# Shaping a minibinder against a Bacillus DUF881 protein

The target is a DUF881 domain-containing protein from Bacillus, possibly just one domain of it. Its binding site pairs a helix bearing exposed tyrosines and aliphatic side chains with a neighboring surface of helix, strand and loop.

Target sequence: MIEKQNQIQAIEEELAKEEQEQIYYNLVEEVEKYRMVVGEIGVKGPGVVVTLEDASYVPSGQDVNNYLVHESHLFKVINELYVSGAQAVSVNGKRLQSNSFIYCNGPVVVVDGAPFPAPFVISAIGDPDVLVPALNMNGGITDQLIQDNIVVKIENKAQIEMDPLINAK

The starting binder has 77 residues and three helices, the third making most of the contacts.

Starting sequence: DSREELLREFKRLVRRALRLIEEGRFTPERRRRFRRDARFYLRELSGGDPKTRRIIQRIILAIEVLAAEYNLNPEVV

Predicted starting complex, target first:
């Protein structure tokens, strides 16, 4: 009796999870419908380049995964750049789009279907006098990355240029 | 129930952001408010599930890209 009730409960929980996942994917599709209003022109201007590298050394007995760059590290940097006024952002030469997807796949991070090992070079077009301080706030993104054993380099650039997104694959 | 309500609120947040972007009214102040609210929903809805976290991150990233790109495209001759 109790075992059957537990089985029914487990099935109900799995069905509820599947329904929630579908709601998120439907929302992704809603957002993706807006891509036809973007991506038709190249962008150039001042900006910053943020380079993220895995730790140079992993102490004996430590979990290697705690010393690698993960998708969450990339997302945090990218998010801060956009919120601080970045007009366009690229990762390893891939200009981000409204349908971009970034995730870990084993030892690499996949950016819009292309796998990349570290280092990750994040370029942003925007005002460096706003972007750099935002990244370097106490307790902010840079401090969090250093706590995660990630090597971070931030460089101001007088000019960054990104091609139009039109006819991207 | 309460998770269902959070999800409805997140959907409203996303749809409002899209409307504001399309209307040219997604001001810097509204982008900062969206960031704050989106971070809250990312934390609360993910519940430690990496799959859900990545999907929500994808949605948030899409809004940020659209906001940045929309300002470029409507002003281009």
């Amino acid at each position: 009796m109790i075992e059957k009730q537990n089985q029914i409960q487990a099935i109900e929980e799995e069905l509820a999870k599947e329904e929630q996942e579908q709601i998120y994917y439907n929302l992704v599709e809603e957002v993706e419908k807006y891509r036809m209003v973007v991506g038709e022109i190249g962008v150039k201007g001042p900006g910053v380049v943020v380079t993220l590298e895995d730790a140079s050394y992993v102490p004996s007995g430590q979990d290697v995964n705690n010393y690698l760059v993960h998708e969450s590290h990339l997302f945090k940097v990218i998010n801060e750049l956009y919120v601080s006024g970045a007009q366009a952002v690229s990762v390893n030469g891939k200009r981000l789009q409204s349908n971009s997807f970034i995730y870990c796949n084993g030892p690499v991070v996949v950016v819009d279907g292309a796998p990349f090992p570290a280092p990750f070079v994040i370029s942003a077009i925007g005002d460096p006098d706003v972007l750099v301080p935002a990244l370097n706030m106490n307790g902010g993104i840079t401090d969090q990355l250093i706590q995660d054993n990630i090597v971070v380099k931030i460089e101001n650039k007088a000019q960054i240029e990104m091609d139009p997104l039109i006819n991207a694959k | 129930d309460s998770r269902e309500e959070l999800l409805r609120e997140f959907k409203r947040l996303v749809r409002r952001a899209l409307r504001l972007i399309e209307e040219g009214r997604f001001t810097p102040e509204r982008r900062r408010r969206f960031r704050r609210d989106a971070r809250f929903y990312l934390r609360e809805l993910s519940g430690g599930d990496p799959k859900t976290r990545r999907i929500i991150q994808r949605i948030i990233l899409a809004i940020e890209v659209l906001a940045a790109e929309y300002n470029l495209n409507p002003e281009v001759v």

Nothing here is measured: all structures and binding effects are computational predictions. Each design is compared with the parent sequence, the best one so far, and all mutations are in the binder.

## Along the target's tyrosine-bearing helix

What does asparagine in place of Ile55 do?

Result: The design is predicted to bind better and becomes the parent sequence. On the third helix, isoleucine touches the target's Tyr24 and Tyr25, while asparagine keeps only Tyr24. Two salt bridges disappear, but binder Tyr70 gains a hydrogen bond to the target's Tyr34 backbone, so the benefit may come from a shift in seating.

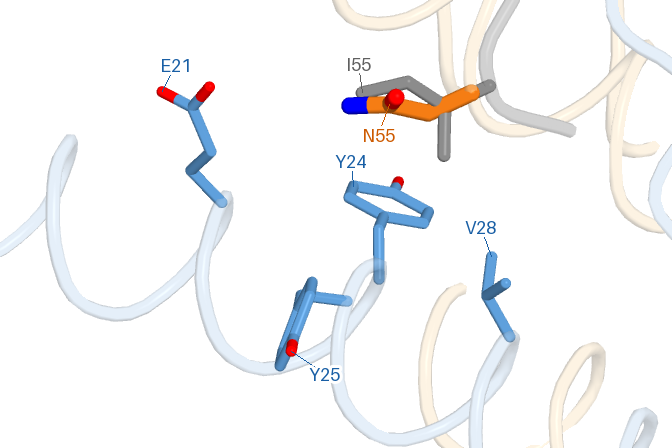
Asparagine in place of Ile55 near target Tyr24 and Tyr25, with the old side chain gray, the new one orange and target residues blue. Here and below, any dashes link polar atoms that lie close in one sampled model; the text goes by what most predictions agree on, which may be fewer bonds.

How about isoleucine in place of Glu22, on the first helix?

Result: The predicted effect is negative. Both side chains rest against the target's Tyr34, and nearby contacts shuffle around the binder's tail without clearly explaining the decline.

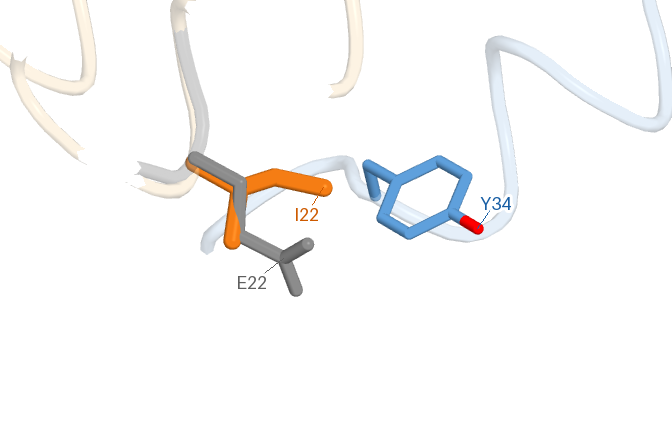
Isoleucine in place of Glu22 beside target Tyr34.

What happens with valine in place of Leu66?

Result: This is computed to be favorable and is carried forward. Valine keeps leucine's contact with target Tyr34 and gives up Ser98, while binder Ala62 now meets target Val31. A shorter side chain may let the third helix settle closer.

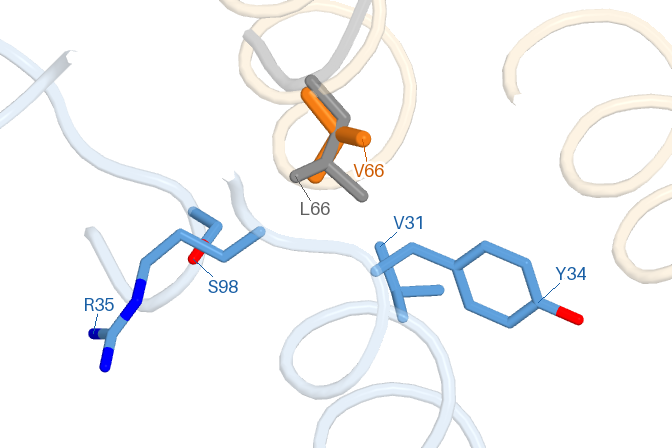
Valine in place of Leu66 near target Val31, Tyr34 and Ser98.

And isoleucine in place of Asn55, restoring the original residue?

Result: The design is predicted to bind worse. Isoleucine touches the target's Tyr25 and Val28 as well as Tyr24, a reminder that more contact need not mean a better fit.

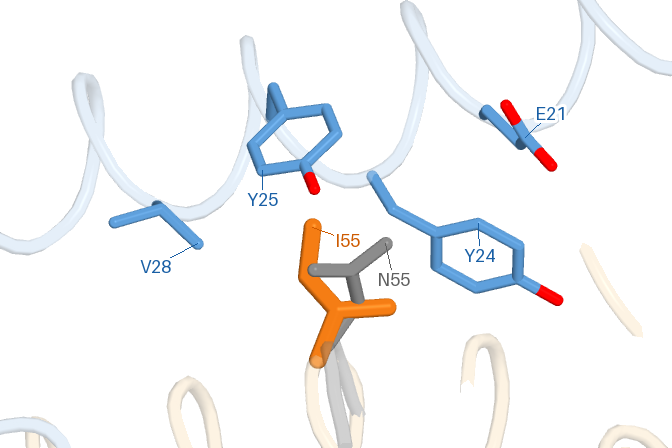
Isoleucine in place of Asn55 near target Tyr24, Tyr25 and Val28.

## The binder's tail and third helix

What about asparagine in place of Val76, with histidine in place of Val77?

Result: The pair is computed to be unfavorable. The tail's valines graze the target's Gly42, Val43 and Lys44, whereas their replacements make no lasting contact. Light hydrophobic contact may help, though the two mutations cannot be separated.

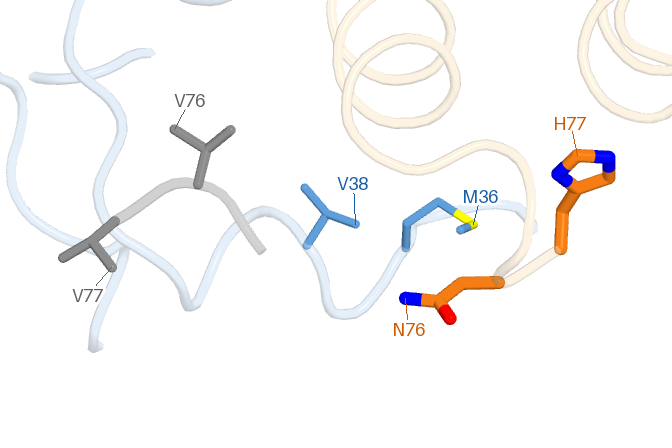
Asparagine in place of Val76 and histidine in place of Val77 near target Met36 and Val38, with the old binder laid onto the new pose.

How does methionine in place of Val66 fare?

Result: It is predicted to bind far worse. Valine sits against target Tyr34, but the methionine design cannot be placed reliably. Together with the leucine comparison, this suggests limited room here.

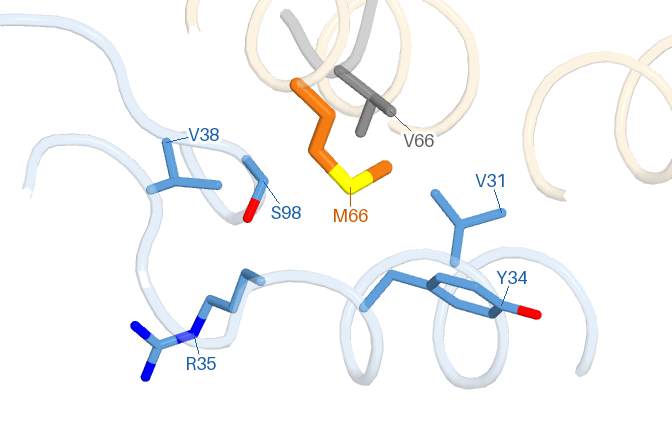
Methionine in place of Val66 near target Val31, Tyr34 and Ser98.

What follows from asparagine in place of Thr52, plus glutamine in place of Arg58?

Result: The predicted effect is negative. Threonine's contact with target Tyr24 fades to a graze. Glutamine keeps arginine's contacts with target Val28 and Phe101 but loses its hydrogen bond to the Asn99 backbone. Either loss could matter.

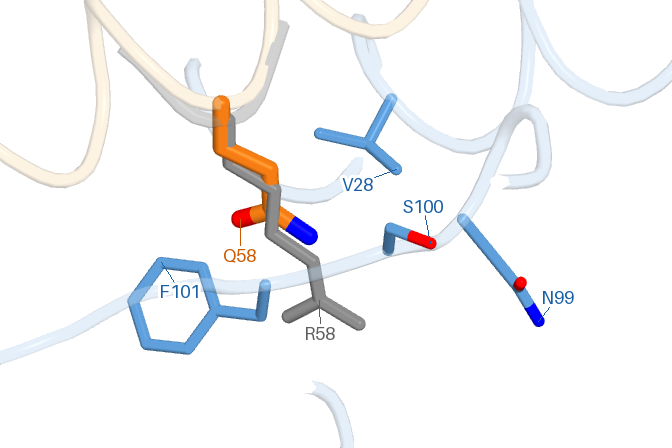
Glutamine in place of Arg58 near target Val28, Asn99 and Phe101.

What does arginine in place of Glu69 do?

Result: The charge reversal is computed to be strongly unfavorable. Glutamate touches target Val38, while the arginine design has no dependable pose. Repulsion from the target's nearby Arg35 and Arg95 is one possible cause.

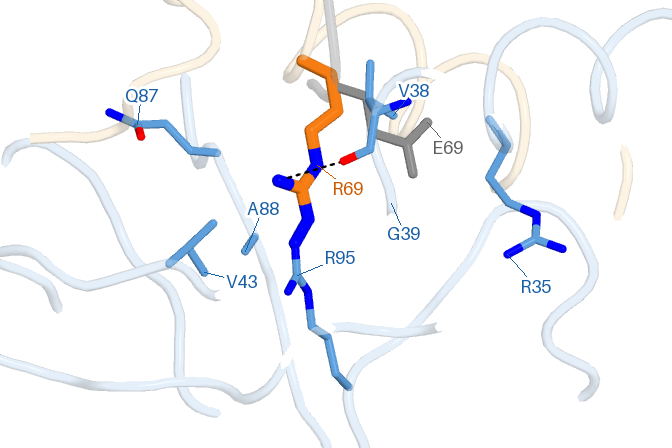
Arginine in place of Glu69 near target Arg35, Val38 and Arg95.

And aspartate in place of Glu69?

Result: This design is predicted to bind worse. It retains both the charge and the contact with target Val38. Glutamate's extra reach may count, but the contacts do not show why.

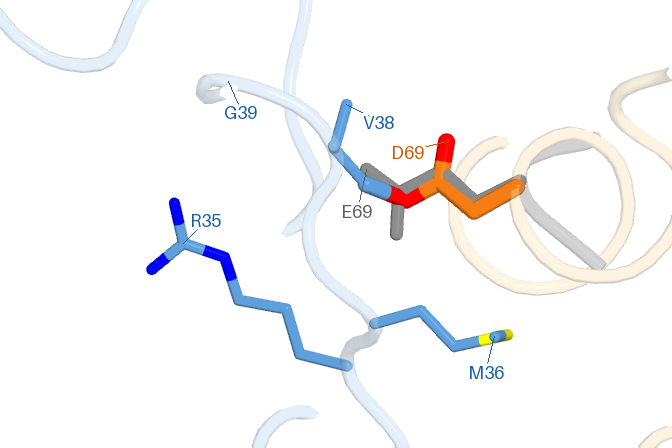
Aspartate in place of Glu69 near target Arg35 and Val38.

## Across both faces of the site

What if aspartate in place of Glu69 comes with glutamate in place of Arg35, on the binder's second helix?

Result: The predicted effect is about neutral, and the parent sequence stays. Position 35 trades its salt bridge with target Glu80 for a hydrogen bond to Asn79, and binder Arg32 takes over the bridge. Asp69 still touches target Val38. Since that aspartate alone is unfavorable, Glu35 appears to offset it.

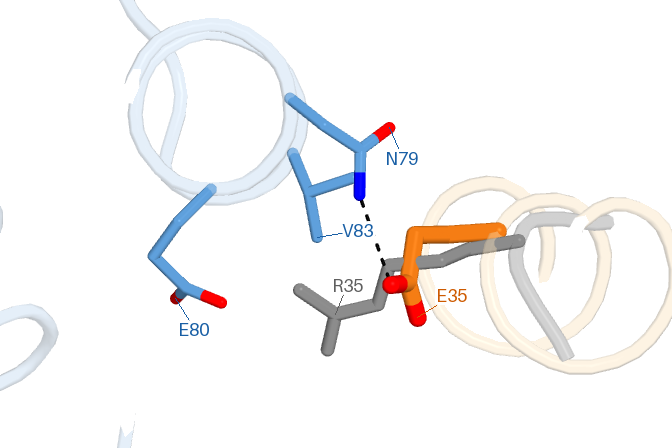
Glutamate in place of Arg35 near target Asn79, Glu80 and Val83.

How about leucine in place of Gln57, with tyrosine in place of Ile59?

Result: The design is predicted to bind far worse. In the parent sequence, Gln57 meets target Phe75 and Ile59 nestles among Tyr24, Leu27 and Val28, but the new pose is uncertain. Tyrosine might crowd that patch, although neither mutation is tested alone.

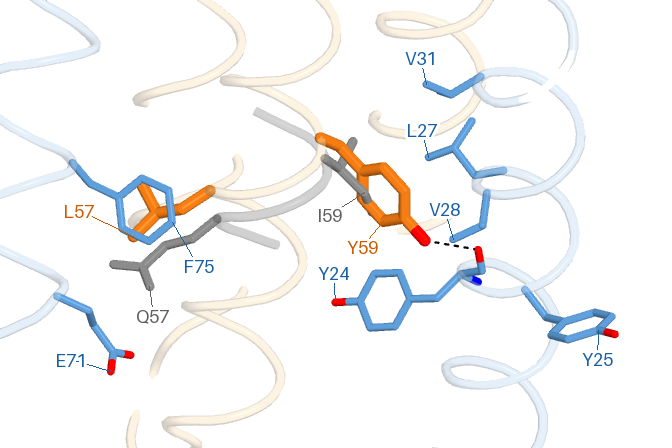
Leucine in place of Gln57 and tyrosine in place of Ile59 near target Tyr24, Leu27, Val28 and Phe75.

What happens with histidine in place of Leu18, on the first helix?

Result: The predicted effect is strongly negative. Leucine covers target Val31 and Tyr34, while histidine leaves Val31 and hydrogen-bonds to Tyr34's backbone. Binder Tyr70 loses its own bond to that backbone, and Val66 loses contact with Tyr34. The ring seems to disturb its neighbors' fit.

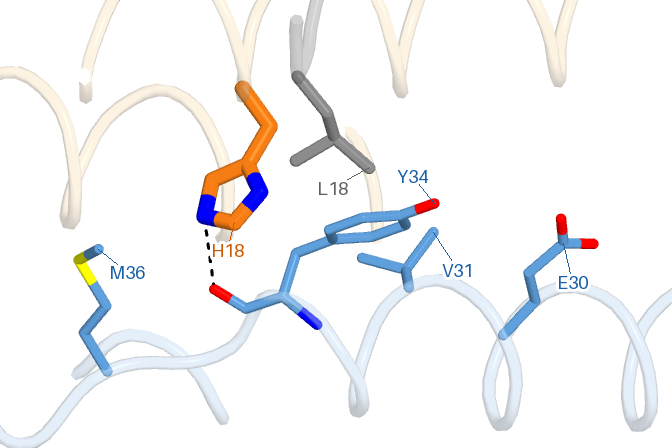
Histidine in place of Leu18 near target Val31 and Tyr34.

What about glutamate in place of Ala68?

Result: This is computed to be highly unfavorable. Alanine lies against the target's Tyr82 and Gln87, and with glutamate no convincing pose emerges. A long, charged side chain probably cannot fit where a methyl group does.

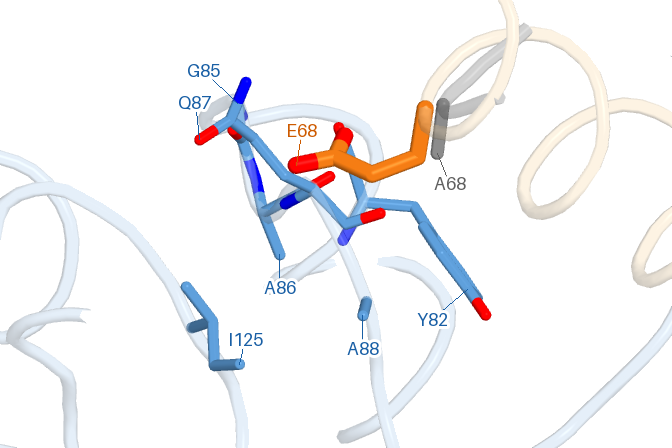
Glutamate in place of Ala68 near target Tyr82 and Gln87, with the variant laid onto the earlier pose.

How do glutamine in place of Arg54 and glutamine in place of Leu61 fare together?

Result: The design is predicted to bind much worse. Arg54 lies against target Phe101 and Tyr103, and Leu61 touches Ser100, but the double mutant's position is unresolved. Making position 61 polar in largely hydrophobic surroundings could be costly, as could removing arginine from the aromatic rings.

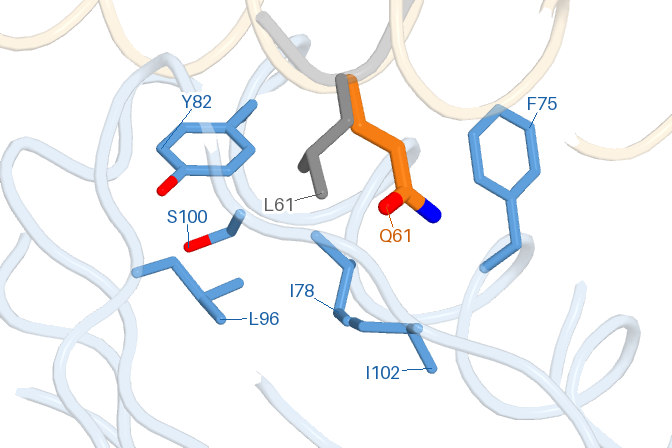
Glutamine in place of Leu61 near target Phe75, Tyr82, Ser100 and Ile102, with the variant laid onto the earlier pose.

What does tryptophan in place of Leu18 do alongside glycine in place of Val77?

Result: The predicted effect is strongly negative. Tryptophan keeps target Val31 and Tyr34, while glycine loses the tail's light contact. Despite new hydrogen bonds elsewhere, binder Ile63 leaves target Val31, and Tyr70 again loses its bond to Tyr34. This echoes histidine at position 18, though the glycine may contribute.

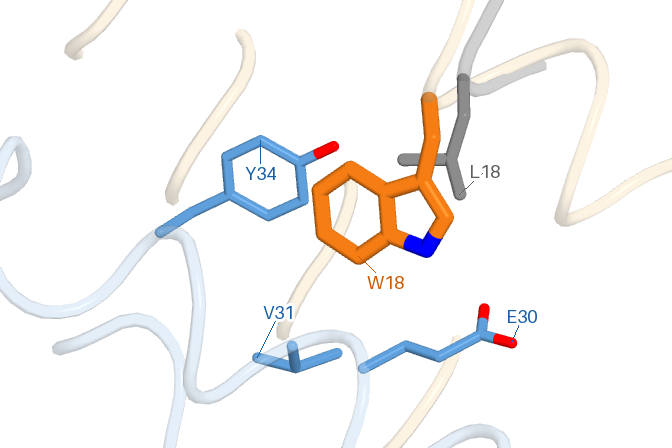
Tryptophan in place of Leu18 near target Val31 and Tyr34.

And valine in place of Asn55?

Result: The design is predicted to bind far worse. Valine adds target Tyr25 to the Tyr24 contact, but binder Tyr70's hydrogen bond to Tyr34 disappears. Both branched, hydrophobic residues tried here trail asparagine, perhaps because they seat the helix differently.

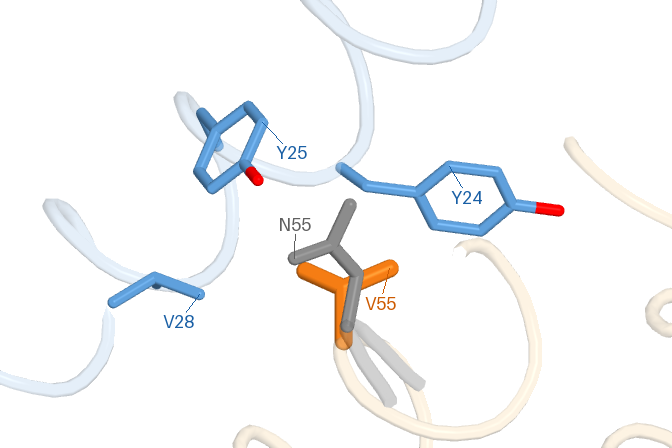
Valine in place of Asn55 near target Tyr24 and Tyr25.

What comes of asparagine in place of Arg58, with phenylalanine in place of Glu64?

Result: The pair is computed to be strongly favorable and forms the new parent sequence. Asn58 keeps target Phe101, exchanges Val28 for Phe75, and hydrogen-bonds to Ile102's backbone instead of Asn99's. Phe64 gives up a hydrogen bond to target Asn79 but covers Asn79, Tyr82 and now Val83. Binder Leu61 also moves onto target Phe75. A short polar anchor and broader hydrophobic cover plausibly suit this face, but neither mutation can claim the gain alone.

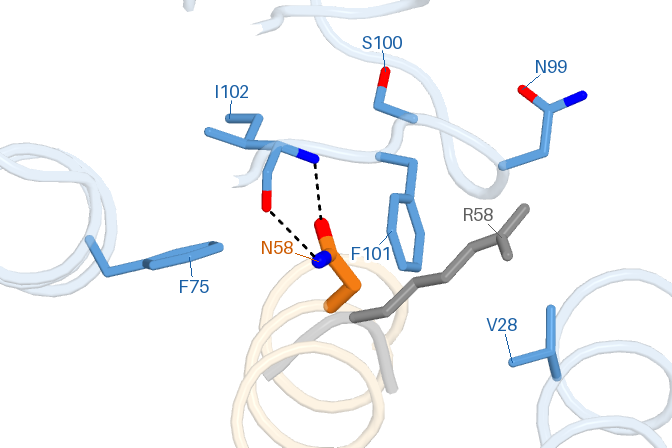
Asparagine in place of Arg58 near target Phe75, Phe101 and Ile102.

What about valine in place of Leu7, on the first helix?

Result: Predicted binding is essentially unchanged, so leucine stays. Valine keeps target Ile23 and loses Tyr24, suggesting that this peripheral contact is dispensable.

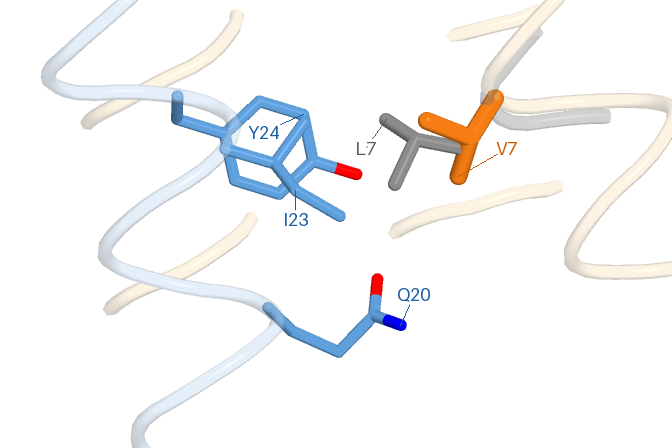
Valine in place of Leu7 near target Ile23 and Tyr24.

## What this target wants

The best design has asparagine in place of Ile55 and Arg58, phenylalanine in place of Glu64, and valine in place of Leu66. It is predicted to bind far better than the start, with a confidently modelled interface.

Final sequence: DSREELLREFKRLVRRALRLIEEGRFTPERRRRFRRDARFYLRELSGGDPKTRRNIQNIILAIFVVAAEYNLNPEVV

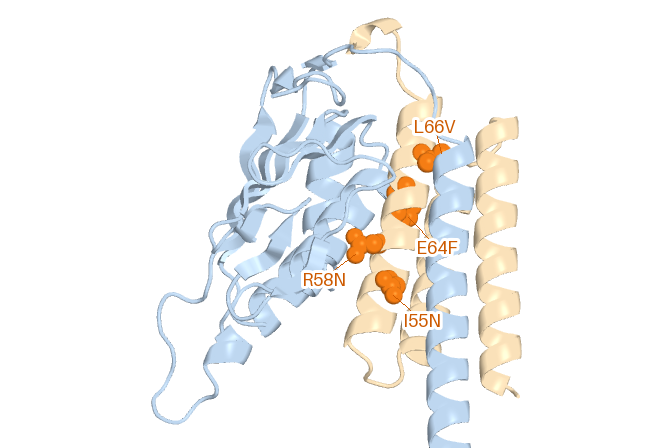
The final complex, with the target pale blue, the binder pale orange and side chains that differ from the start as orange spheres.

The predictions favor a third helix that fits closely between two target surfaces. On one side, aliphatic binder residues Leu18, Ile59 and Val66 cover the stretch from target Tyr24 to Tyr34, joined by polar Asn55 and by Tyr70's hydrogen bond to the target backbone. On the other, they favor Asn58 and Phe64 as a pair, with Leu61, Val65 and small Ala68 around target Tyr82. Glutamate is the preferred residue at binder position 69.

The predictions disfavor rings at binder position 18, branched hydrophobic residues at 55, longer side chains at 66, glutamate at 68 and arginine at 69. Throughout, they favor side chains that leave their neighbors well seated over those that merely add contacts.